# Side-chain swaps in an antibody against a Streptomyces translational repressor

The starting design is an antibody Fv directed at the cytotoxic translational repressor of a toxin-antitoxin stability system from Streptomyces jumonjinensis.

Target sequence: MTWRVIIPTDFQQRIWDLPPGPRSALHDFVAERLRIDPHAATSPYGQDPGGPVQVRTAAVGPLITAWIVSAKSGDITLVELVHAG

Starting design: VH: EVQLVQSGAEVKKPGSSVKVSCKASGYTFTDYDINWVRQAPGQGLEWMGEIVLKAELIFYAQKFQGRVTITADKSTSTAYMELSSLRSEDTAVYYCARNLTDRYEDNYFGYWGQGTTVTVSS VL: DIQMTQSPSSLSASVGDRVTITCRISENIDNYLAWYQQKPGKAPKLLIYAADNLEDGVPSRFSGSGSGTDFTLTISSLQPEDFATYYCQHYWKLPLTFGQGTKLEIK

Predicted structure:
Amino acid sequence: MTWRVIIPTDFQQRIWDLPPGPRSALHDFVAERLRIDPHAATSPYGQDPGGPVQVRTAAVGPLITAWIVSAKSGDITLVELVHAG
Amino acid sequence: EVQLVQSGAEVKKPGSSVKVSCKASGYTFTDYDINWVRQAPGQGLEWMGEIVLKAELIFYAQKFQGRVTITADKSTSTAYMELSSLRSEDTAVYYCARNLTDRYEDNYFGYWGQGTTVTVSS
Amino acid sequence: DIQMTQSPSSLSASVGDRVTITCRISENIDNYLAWYQQKPGKAPKLLIYAADNLEDGVPSRFSGSGSGTDFTLTISSLQPEDFATYYCQHYWKLPLTFGQGTKLEIK
């Protein structure tokens, strides 16, 4: 299955404002882990019943991220990005 | 030898669109970012956006958001930039450029296409 | 957006002269700065990255210095092929921006 990562417009600006280190770490995470095997790259958020559309989380260096992973569409959508630093 | 070869010059009318191609060779296309930079006659350089091929992510300069579309065809190792709703101030040479390294933080350009002149006649 | 101001905008110099070009940046960009040379009708050519790292194949008469908000490109002994326009560019954050350019002309 070919996964597509979607960064909504509002999140694009937040990524732009990241320092180079965290920004690069996010790009590496997407390229090398998330789009390859999103379920291995992330953890379930809260009570996840294991359906075809899940909310999942990952720590990426100093970033806390959340994604909607849809096995139906093959889309992975960024829905939360917090820079802890 | 890394090469970026761009499509030929274009003359366009206001309100139309242009699509510039950038064919890459001499390296693994999907390992490096492609950036688009333009230069109006007698003016400086202006960054338009990038495609991060490893991640399949695309970022646009806010000035061009809504008018520019950056794409790539991995099977032909070709990147594209399409600019719509053209105006006379869009008259410029358009460059594709590859980052020198495959590190995302190294957003400086070691390899450039030859440039594509787009003229928008008012 | 990060604003970049080059000084001077243009200058005339003779072969053999020492030339300095400065780039002042609107915020601290650490060493995330590159310098380019551009000749008429040609694409820019990378000279220096990370403020002071000389790109392979660039003559040693070119050097860069500075950090934070003030950066300098120096040509220690100007050669005929060095007459061009020079640009600084930051890569601290997006959008990437360039200085307005410095045109170096033969006296």
């Amino acid at each position: 299955m070919t996964w597509r990562v979607i960064i909504p417009t509002d999140f694009q600006q937040r990524i732009w404002d990241l320092p180079p280190g965290p920004r690069s770490a996010l790009h590496d995470f997407v390229a090398e882990r998330l789009r390859i095997d999103p379920h291995a790259a992330t953890s379930p958020y809260g009570q996840d019943p294991g359906g075809p559309v899940q909310v999942r989380t990952a720590a990426v260096g100093p970033l806390i991220t959340a994604w909607i992973v849809s096995a139906k569409s093959g889309d992975i959508t960024l829905v939360e990005l917090v820079h802890a630093g | 030898e890394v090469q970026l070869v761009q499509s030929g010059a274009e003359v366009k009318k206001p309100g139309s669109s242009v699509k510039v191609s950038c064919k890459a060779s001499g390296y693994t296309f999907t390992d490096y970012d492609i950036n688009w930079v333009r230069q109006a006659p007698g003016q400086g350089l202006e960054w338009m956006g990038e495609i991060v091929l490893k991640a399949e992510l695309i970022f646009y300069a806010q000035k061009f958001q809504g008018r520019v579309t950056i794409t790539a065809d991995k099977s032909t190792s070709t990147a594209y930039m399409e600019l719509s709703s053209l105006r006379s101030e869009d008259t410029a040479v358009y460059y594709c450029a590859r980052n020198l390294t495959d590190r995302y933080e190294d957003n400086y350009f070691g390899y450039w296409g030859q440039g594509t002149t787009v003229t928008v006649s008012s | 957006d990060i604003q970049m101001t080059q000084s001077p905008s243009s200058l005339s110099a003779s072969v053999g002269d020492r030339v300095t070009i400065t780039c002042r940046i609107s915020e601290n960009i650490d060493n995330y700065l590159a310098w380019y040379q551009q000749k008429p009708g040609k694409a820019p050519k990378l000279l220096i990255y990370a403020a002071d790292n000389l790109e392979d194949g660039v003559p040693s008469r070119f050097s860069g210095s500075g950090s934070g908000t003030d950066f300098t490109l120096t040509i220690s002994s100007l050669q005929p092929e060095d007459f061009a326009t020079y640009y600084c560019q930051h890569y601290w954050k997006l959008p990437l921006t360039f200085g307005q350019g410095t045109k170096l002309e033969i006296k």

Every structure and outcome here is a model's prediction, untested by experiment. Antibody residues are marked VH or VL and numbered sequentially along each chain; unmarked residues belong to the target.

The Fv sits mostly on the target's helices. VH W47, VL L94 and VL P95 gather around W16, VL Y32 and VL W92 cover P20, and VH Y104 lies against S24, H27 and D28. CDR-H2 stretches from Q12 and W16 to V5, V30 and A31, and makes a salt bridge to R35. Each variant is compared with the parent, the best design up to that point.

## 1. VL L94P

The CDR-L3 leucine rests on target W16. Would proline be a step backward?

No, it is a large predicted step forward, and this variant becomes the parent. Proline keeps W16 and adds R23. VL K93 also reaches W16, VH Y104 trades D28 for R23, and VH F59 leaves H27. The rigid ring may hold the loop in a shape that suits this surface.

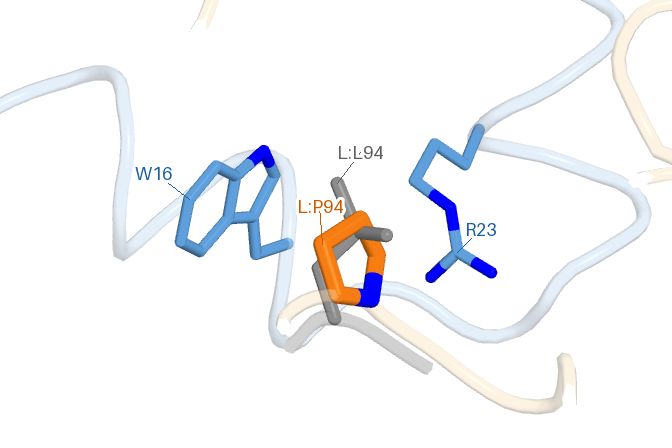
VL L94P with target W16 and R23; close-ups show the old side chain gray, the new one orange and target residues blue. These views use one predicted model apiece and draw its polar contacts as dashes; the discussion ignores those that don't recur across predictions.

## 2. VL Y91E

This CDR-L3 tyrosine only grazes target R23. Should I prioritize a glutamate version?

No, predicted binding falls sharply, and the complex cannot be modelled with confidence. An acid near arginine sounds attractive, but the tyrosine may be supporting the antibody's own loops.

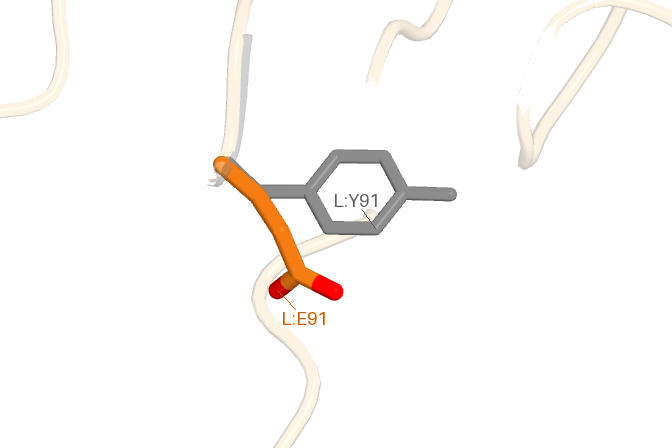
VL Y91E laid onto the parent's pose, with no target residue near enough to draw.

## 3. VH Y104I

In the parent, this CDR-H3 tyrosine lies against target R23 and H27. How does isoleucine change binding?

It erodes predicted binding. Isoleucine retains H27 but loses R23, and VH V52 also comes away from H27. The shorter side chain probably cannot span both target residues.

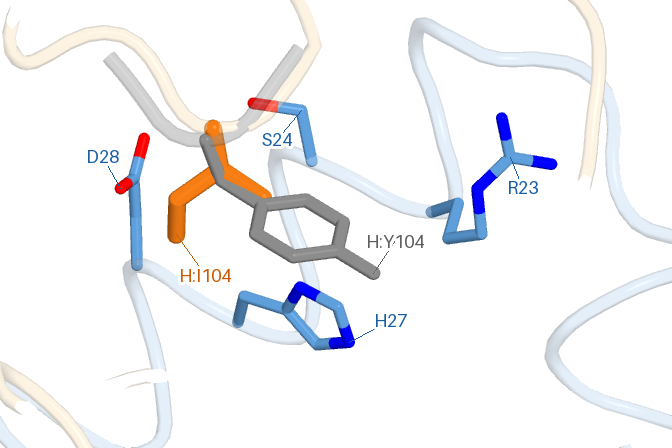
VH Y104I beside target R23, S24, H27 and D28.

## 4. VL Y91R

Does arginine, replacing the tyrosine at the edge of target R23, improve recognition?

No, predicted recognition is far worse, with no reliable binding geometry. Repulsion from R23 is possible, but since the opposite charge also fares badly, losing tyrosine is the simpler explanation.

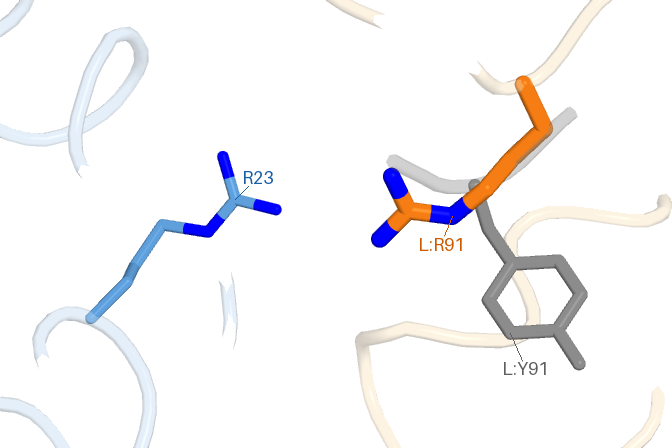
VL Y91R near target R23.

## 5. VL W92Y

This CDR-L3 tryptophan covers target P20 and hydrogen-bonds to R23 through a backbone contact. Is the tyrosine variant a worse binder than the parent?

No, they are predicted to be comparable, and the parent stays. Both contacts survive, which suggests that either aromatic ring offers proline enough flat surface.

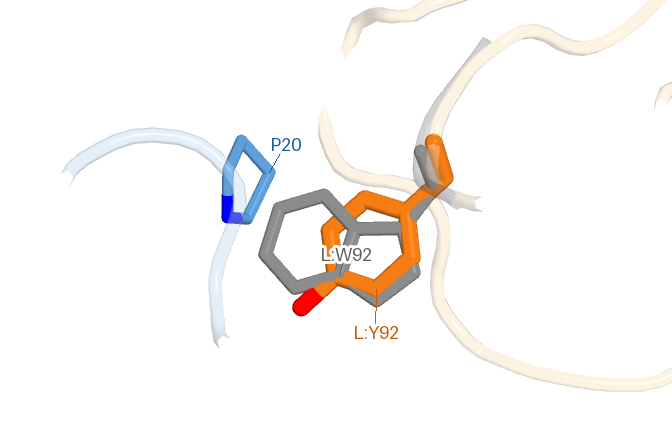
VL W92Y against target P20.

## 6. VH Y104F

Would removing the hydroxyl from the tyrosine on target R23 and H27 be a step backward?

Yes, predicted binding worsens greatly, and the model finds no convincing placement. Tyrosine's polar tip may matter, although it has no identified hydrogen bond to the target. The contacts do not explain why phenylalanine fares worse than isoleucine.

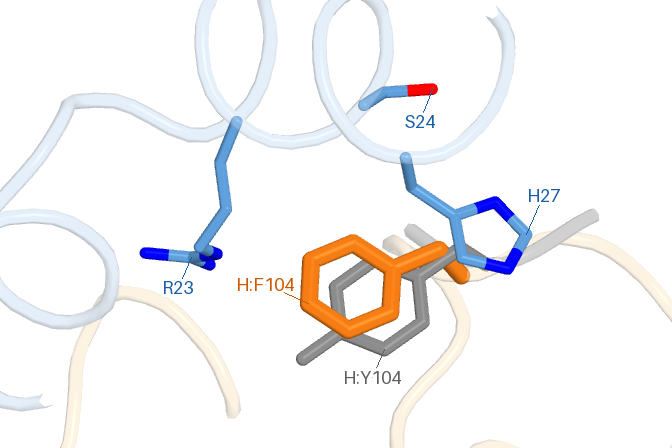
VH Y104F with target R23, S24 and H27.

## 7. VL Y32K

This CDR-L1 tyrosine leans on target P20. Does a lysine version deserve priority?

No, computed binding drops steeply, leaving the docking uncertain. Proline packs well against aromatic faces, and a flexible, charged chain is probably a poor substitute.

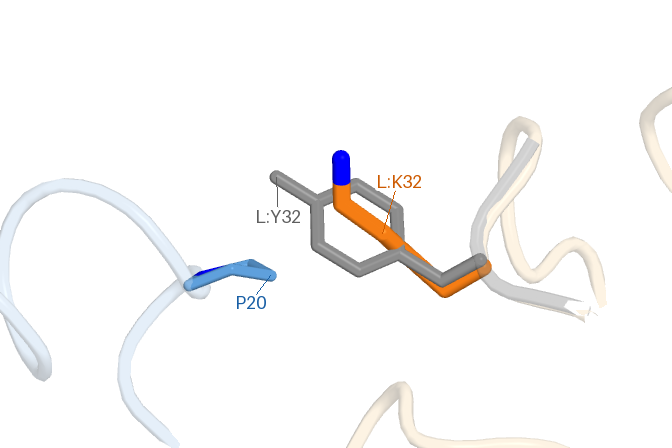
VL Y32K by target P20, laid onto the parent's pose.

## 8. VL P94H

The parent's proline contacts target W16 and R23. What does histidine do to binding?

It greatly weakens predicted binding. Histidine packs against W16 and hydrogen-bonds to it, while VH K54 gains A31. However, the R23 contact goes, and both VH W47 and VL P95 lose W16. One new hydrogen bond apparently cannot repay the disturbed packing.

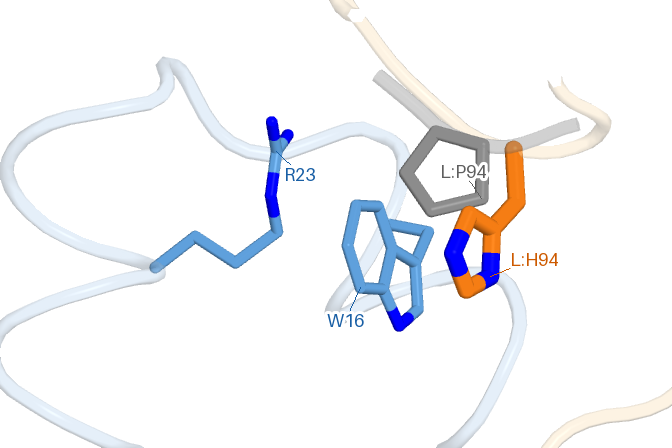
VL P94H with target W16 and R23.

## 9. VH E105R

This CDR-H3 glutamate sits against target S24 and hydrogen-bonds to it. Does arginine confer better recognition?

No, recognition is expected to be much poorer, and no trustworthy complex emerges. The swap removes a good hydrogen-bond acceptor and may bring positive charge too close to R23.

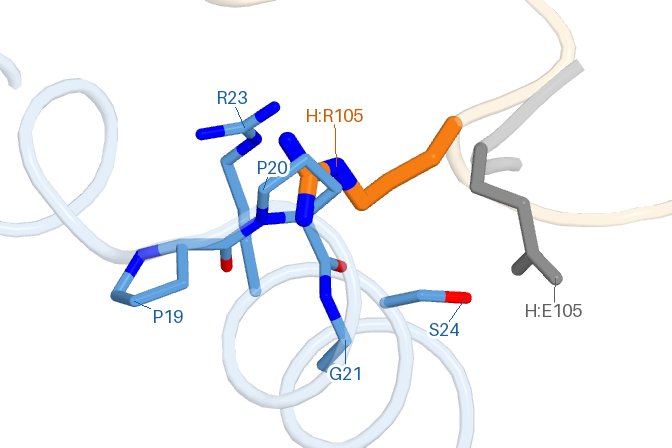
VH E105R laid onto the parent's pose near target P19, P20, G21, R23 and S24.

## 10. VL Y32T

Is the variant with threonine in place of the tyrosine on target P20 worse than the parent?

Yes, far worse in the prediction, with its position on the target unresolved. Threonine keeps a hydroxyl but likely lacks the reach and flat surface to cover P20.

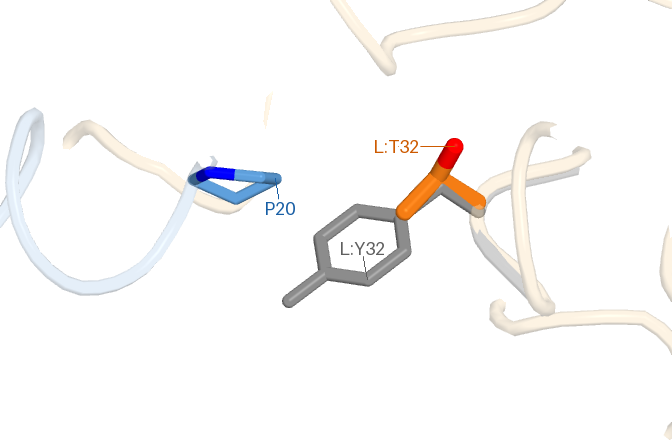
VL Y32T laid onto the parent's pose beside target P20.

## 11. VH E105Y

Would trading the glutamate bonded to target S24 for tyrosine set the binder back?

Yes, predicted binding suffers badly, and the model cannot settle on an arrangement. Tyrosine is neutral, so repulsion cannot explain both swaps here. Glutamate's carboxylate, or its smaller size, probably matters.

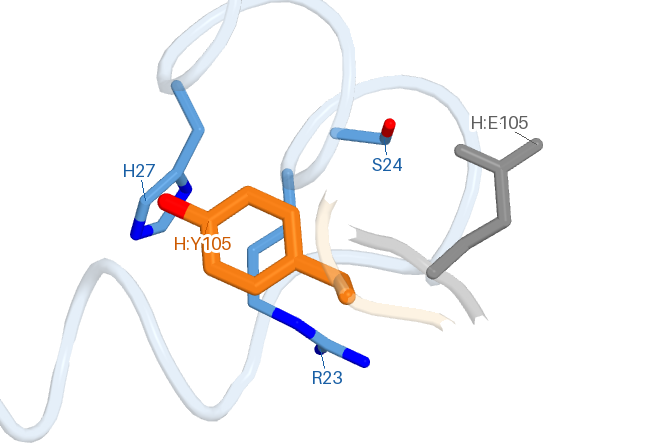
VH E105Y with target R23, S24 and H27, laid onto the parent's pose.

## 12. VL Y91K

Should I prioritize lysine in place of the tyrosine that brushes target R23?

No, computed binding falls a long way, and the pose is unreliable. As with glutamate and arginine, a flexible, charged chain seems unable to fill tyrosine's role.

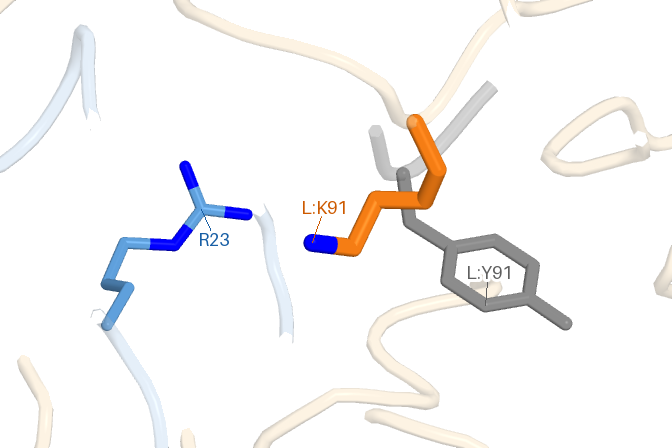
VL Y91K beside target R23.

## 13. VH E56G

This CDR-H2 glutamate packs against target R35 and forms a salt bridge with it. How does glycine change binding?

It leaves predicted binding about as it is, so the parent is kept. Glycine only skims V5 and R35, but VH L53 gains a backbone hydrogen bond with R35. A more flexible loop may be compensating for the lost salt bridge.

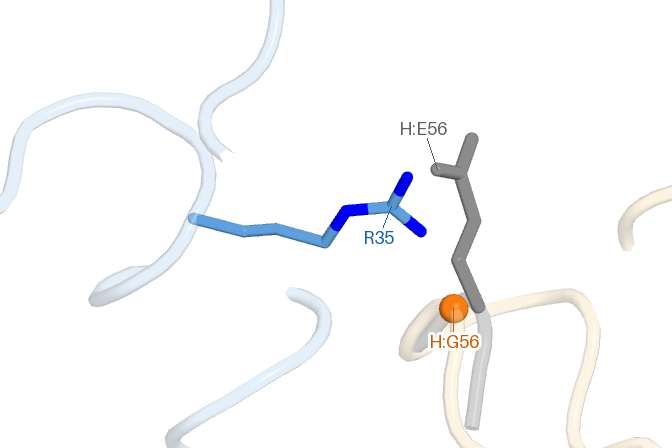
VH E56G near target R35.

## 14. VH E56I

Does isoleucine, replacing the glutamate paired with target R35, improve recognition?

No, modelled recognition deteriorates severely, and no dependable interface forms. Glycine shows that the salt bridge can be spared, so the likelier trouble is a branched, hydrophobic side chain straining the loop or crowding R35.

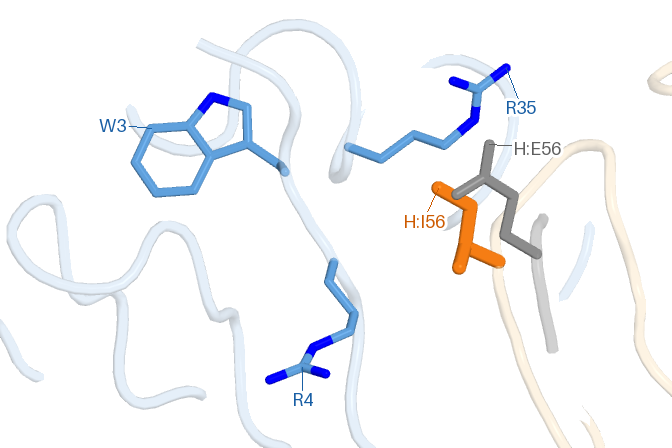
VH E56I with target W3, R4 and R35.

## 15. VL Y91F

The tyrosine here makes only slight contact with target R23. Is the phenylalanine variant worse than the parent?

Yes, it is predicted to be much worse, with no well-defined bound state. The ring alone is not enough. The hydroxyl may help organize the binding loops, but the sparse target contact cannot establish that.

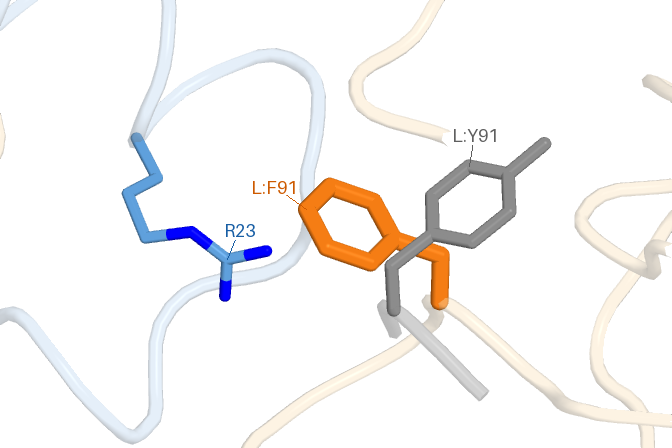
VL Y91F near target R23.

## 16. VH A55K

This CDR-H2 alanine nestles against target V30 and A31. Would lysine be a step backward?

Yes, a large one for predicted binding, and the placement becomes doubtful. A snug nonpolar patch near R35 probably has little room for a long, positive side chain.

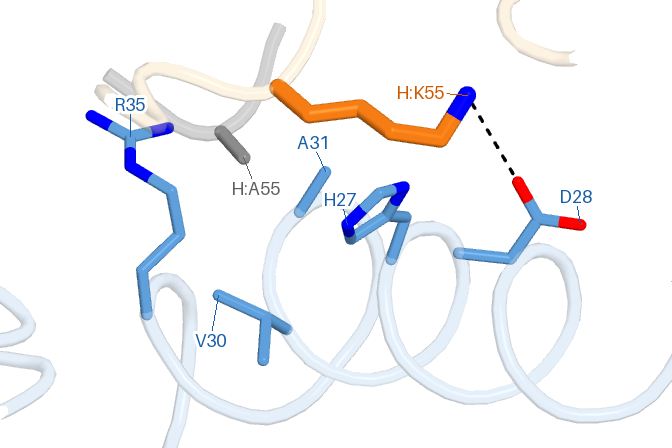
VH A55K among target H27, D28, V30, A31 and R35.

## 17. VL Y32N

Is asparagine worth prioritizing over the tyrosine that rests on target P20?

No, expected binding declines sharply, without a credible docked structure. Lysine, threonine and asparagine all lack an aromatic ring, which suggests that the ring is what suits P20.

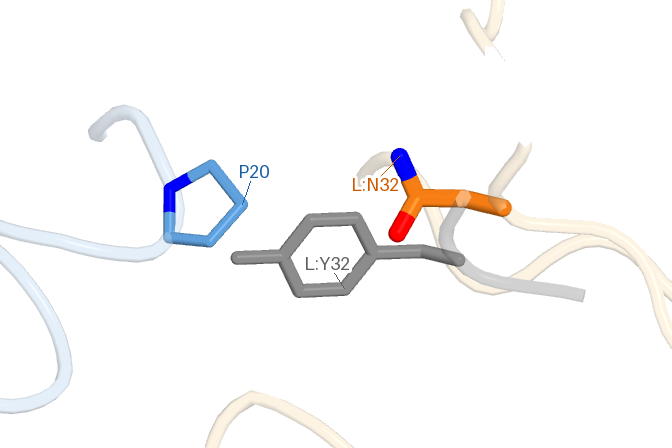
VL Y32N by target P20.

## 18. VH F59Y

In the parent, this CDR-H2 phenylalanine lies against target Q12 and W16. What does tyrosine do to binding?

It boosts predicted binding greatly, and the swap is kept. Tyrosine holds both contacts and adds packing and a hydrogen bond with H27, although VH V52 loses touch with that residue. The hydroxyl likely supplies a polar partner for histidine while the ring preserves the existing fit.

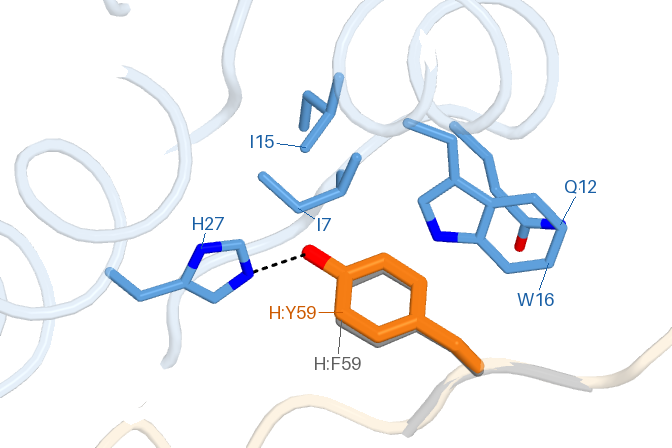
VH F59Y with target I7, Q12, I15, W16 and H27.

## The resulting design

The best design overall combines VL L94P and VH F59Y. It is predicted to bind far better than the start, with a confidently modelled interface.

Final design: VH: EVQLVQSGAEVKKPGSSVKVSCKASGYTFTDYDINWVRQAPGQGLEWMGEIVLKAELIYYAQKFQGRVTITADKSTSTAYMELSSLRSEDTAVYYCARNLTDRYEDNYFGYWGQGTTVTVSS VL: DIQMTQSPSSLSASVGDRVTITCRISENIDNYLAWYQQKPGKAPKLLIYAADNLEDGVPSRFSGSGSGTDFTLTISSLQPEDFATYYCQHYWKPPLTFGQGTKLEIK

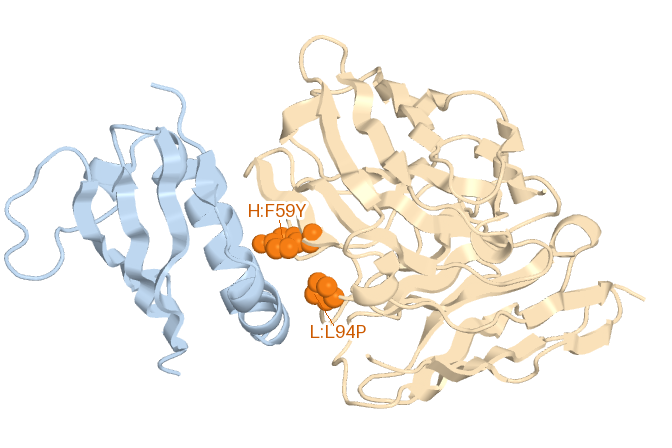
The whole final complex, with the target pale blue, the binder pale orange and side chains that differ from the start as orange spheres.

## What does this target want from a binder?

The predictions favor close packing around target W16, supplied by VH W47, VH Y59, VL P94 and VL P95, with VL K93 alongside forming a salt bridge to D17. Proline is the best residue tried at VL 94, and tyrosine at VH 59 also hydrogen-bonds to H27.

Along P20 to H27, they favor aromatic rings and well-placed polar groups: tyrosine at VL 32, tryptophan or tyrosine at VL 92, tyrosine at VH 104, and glutamate at VH 105 for S24. VL 91 also needs its tyrosine, despite scant target contact. Toward V30, A31 and R35, they favor small alanine at VH 55 and either glutamate or glycine at VH 56.

The predictions argue against charged swaps at the packing positions tested, bulky replacements at VH 55, 56 and 105, and removing the hydroxyl from VL Y91 or VH Y104.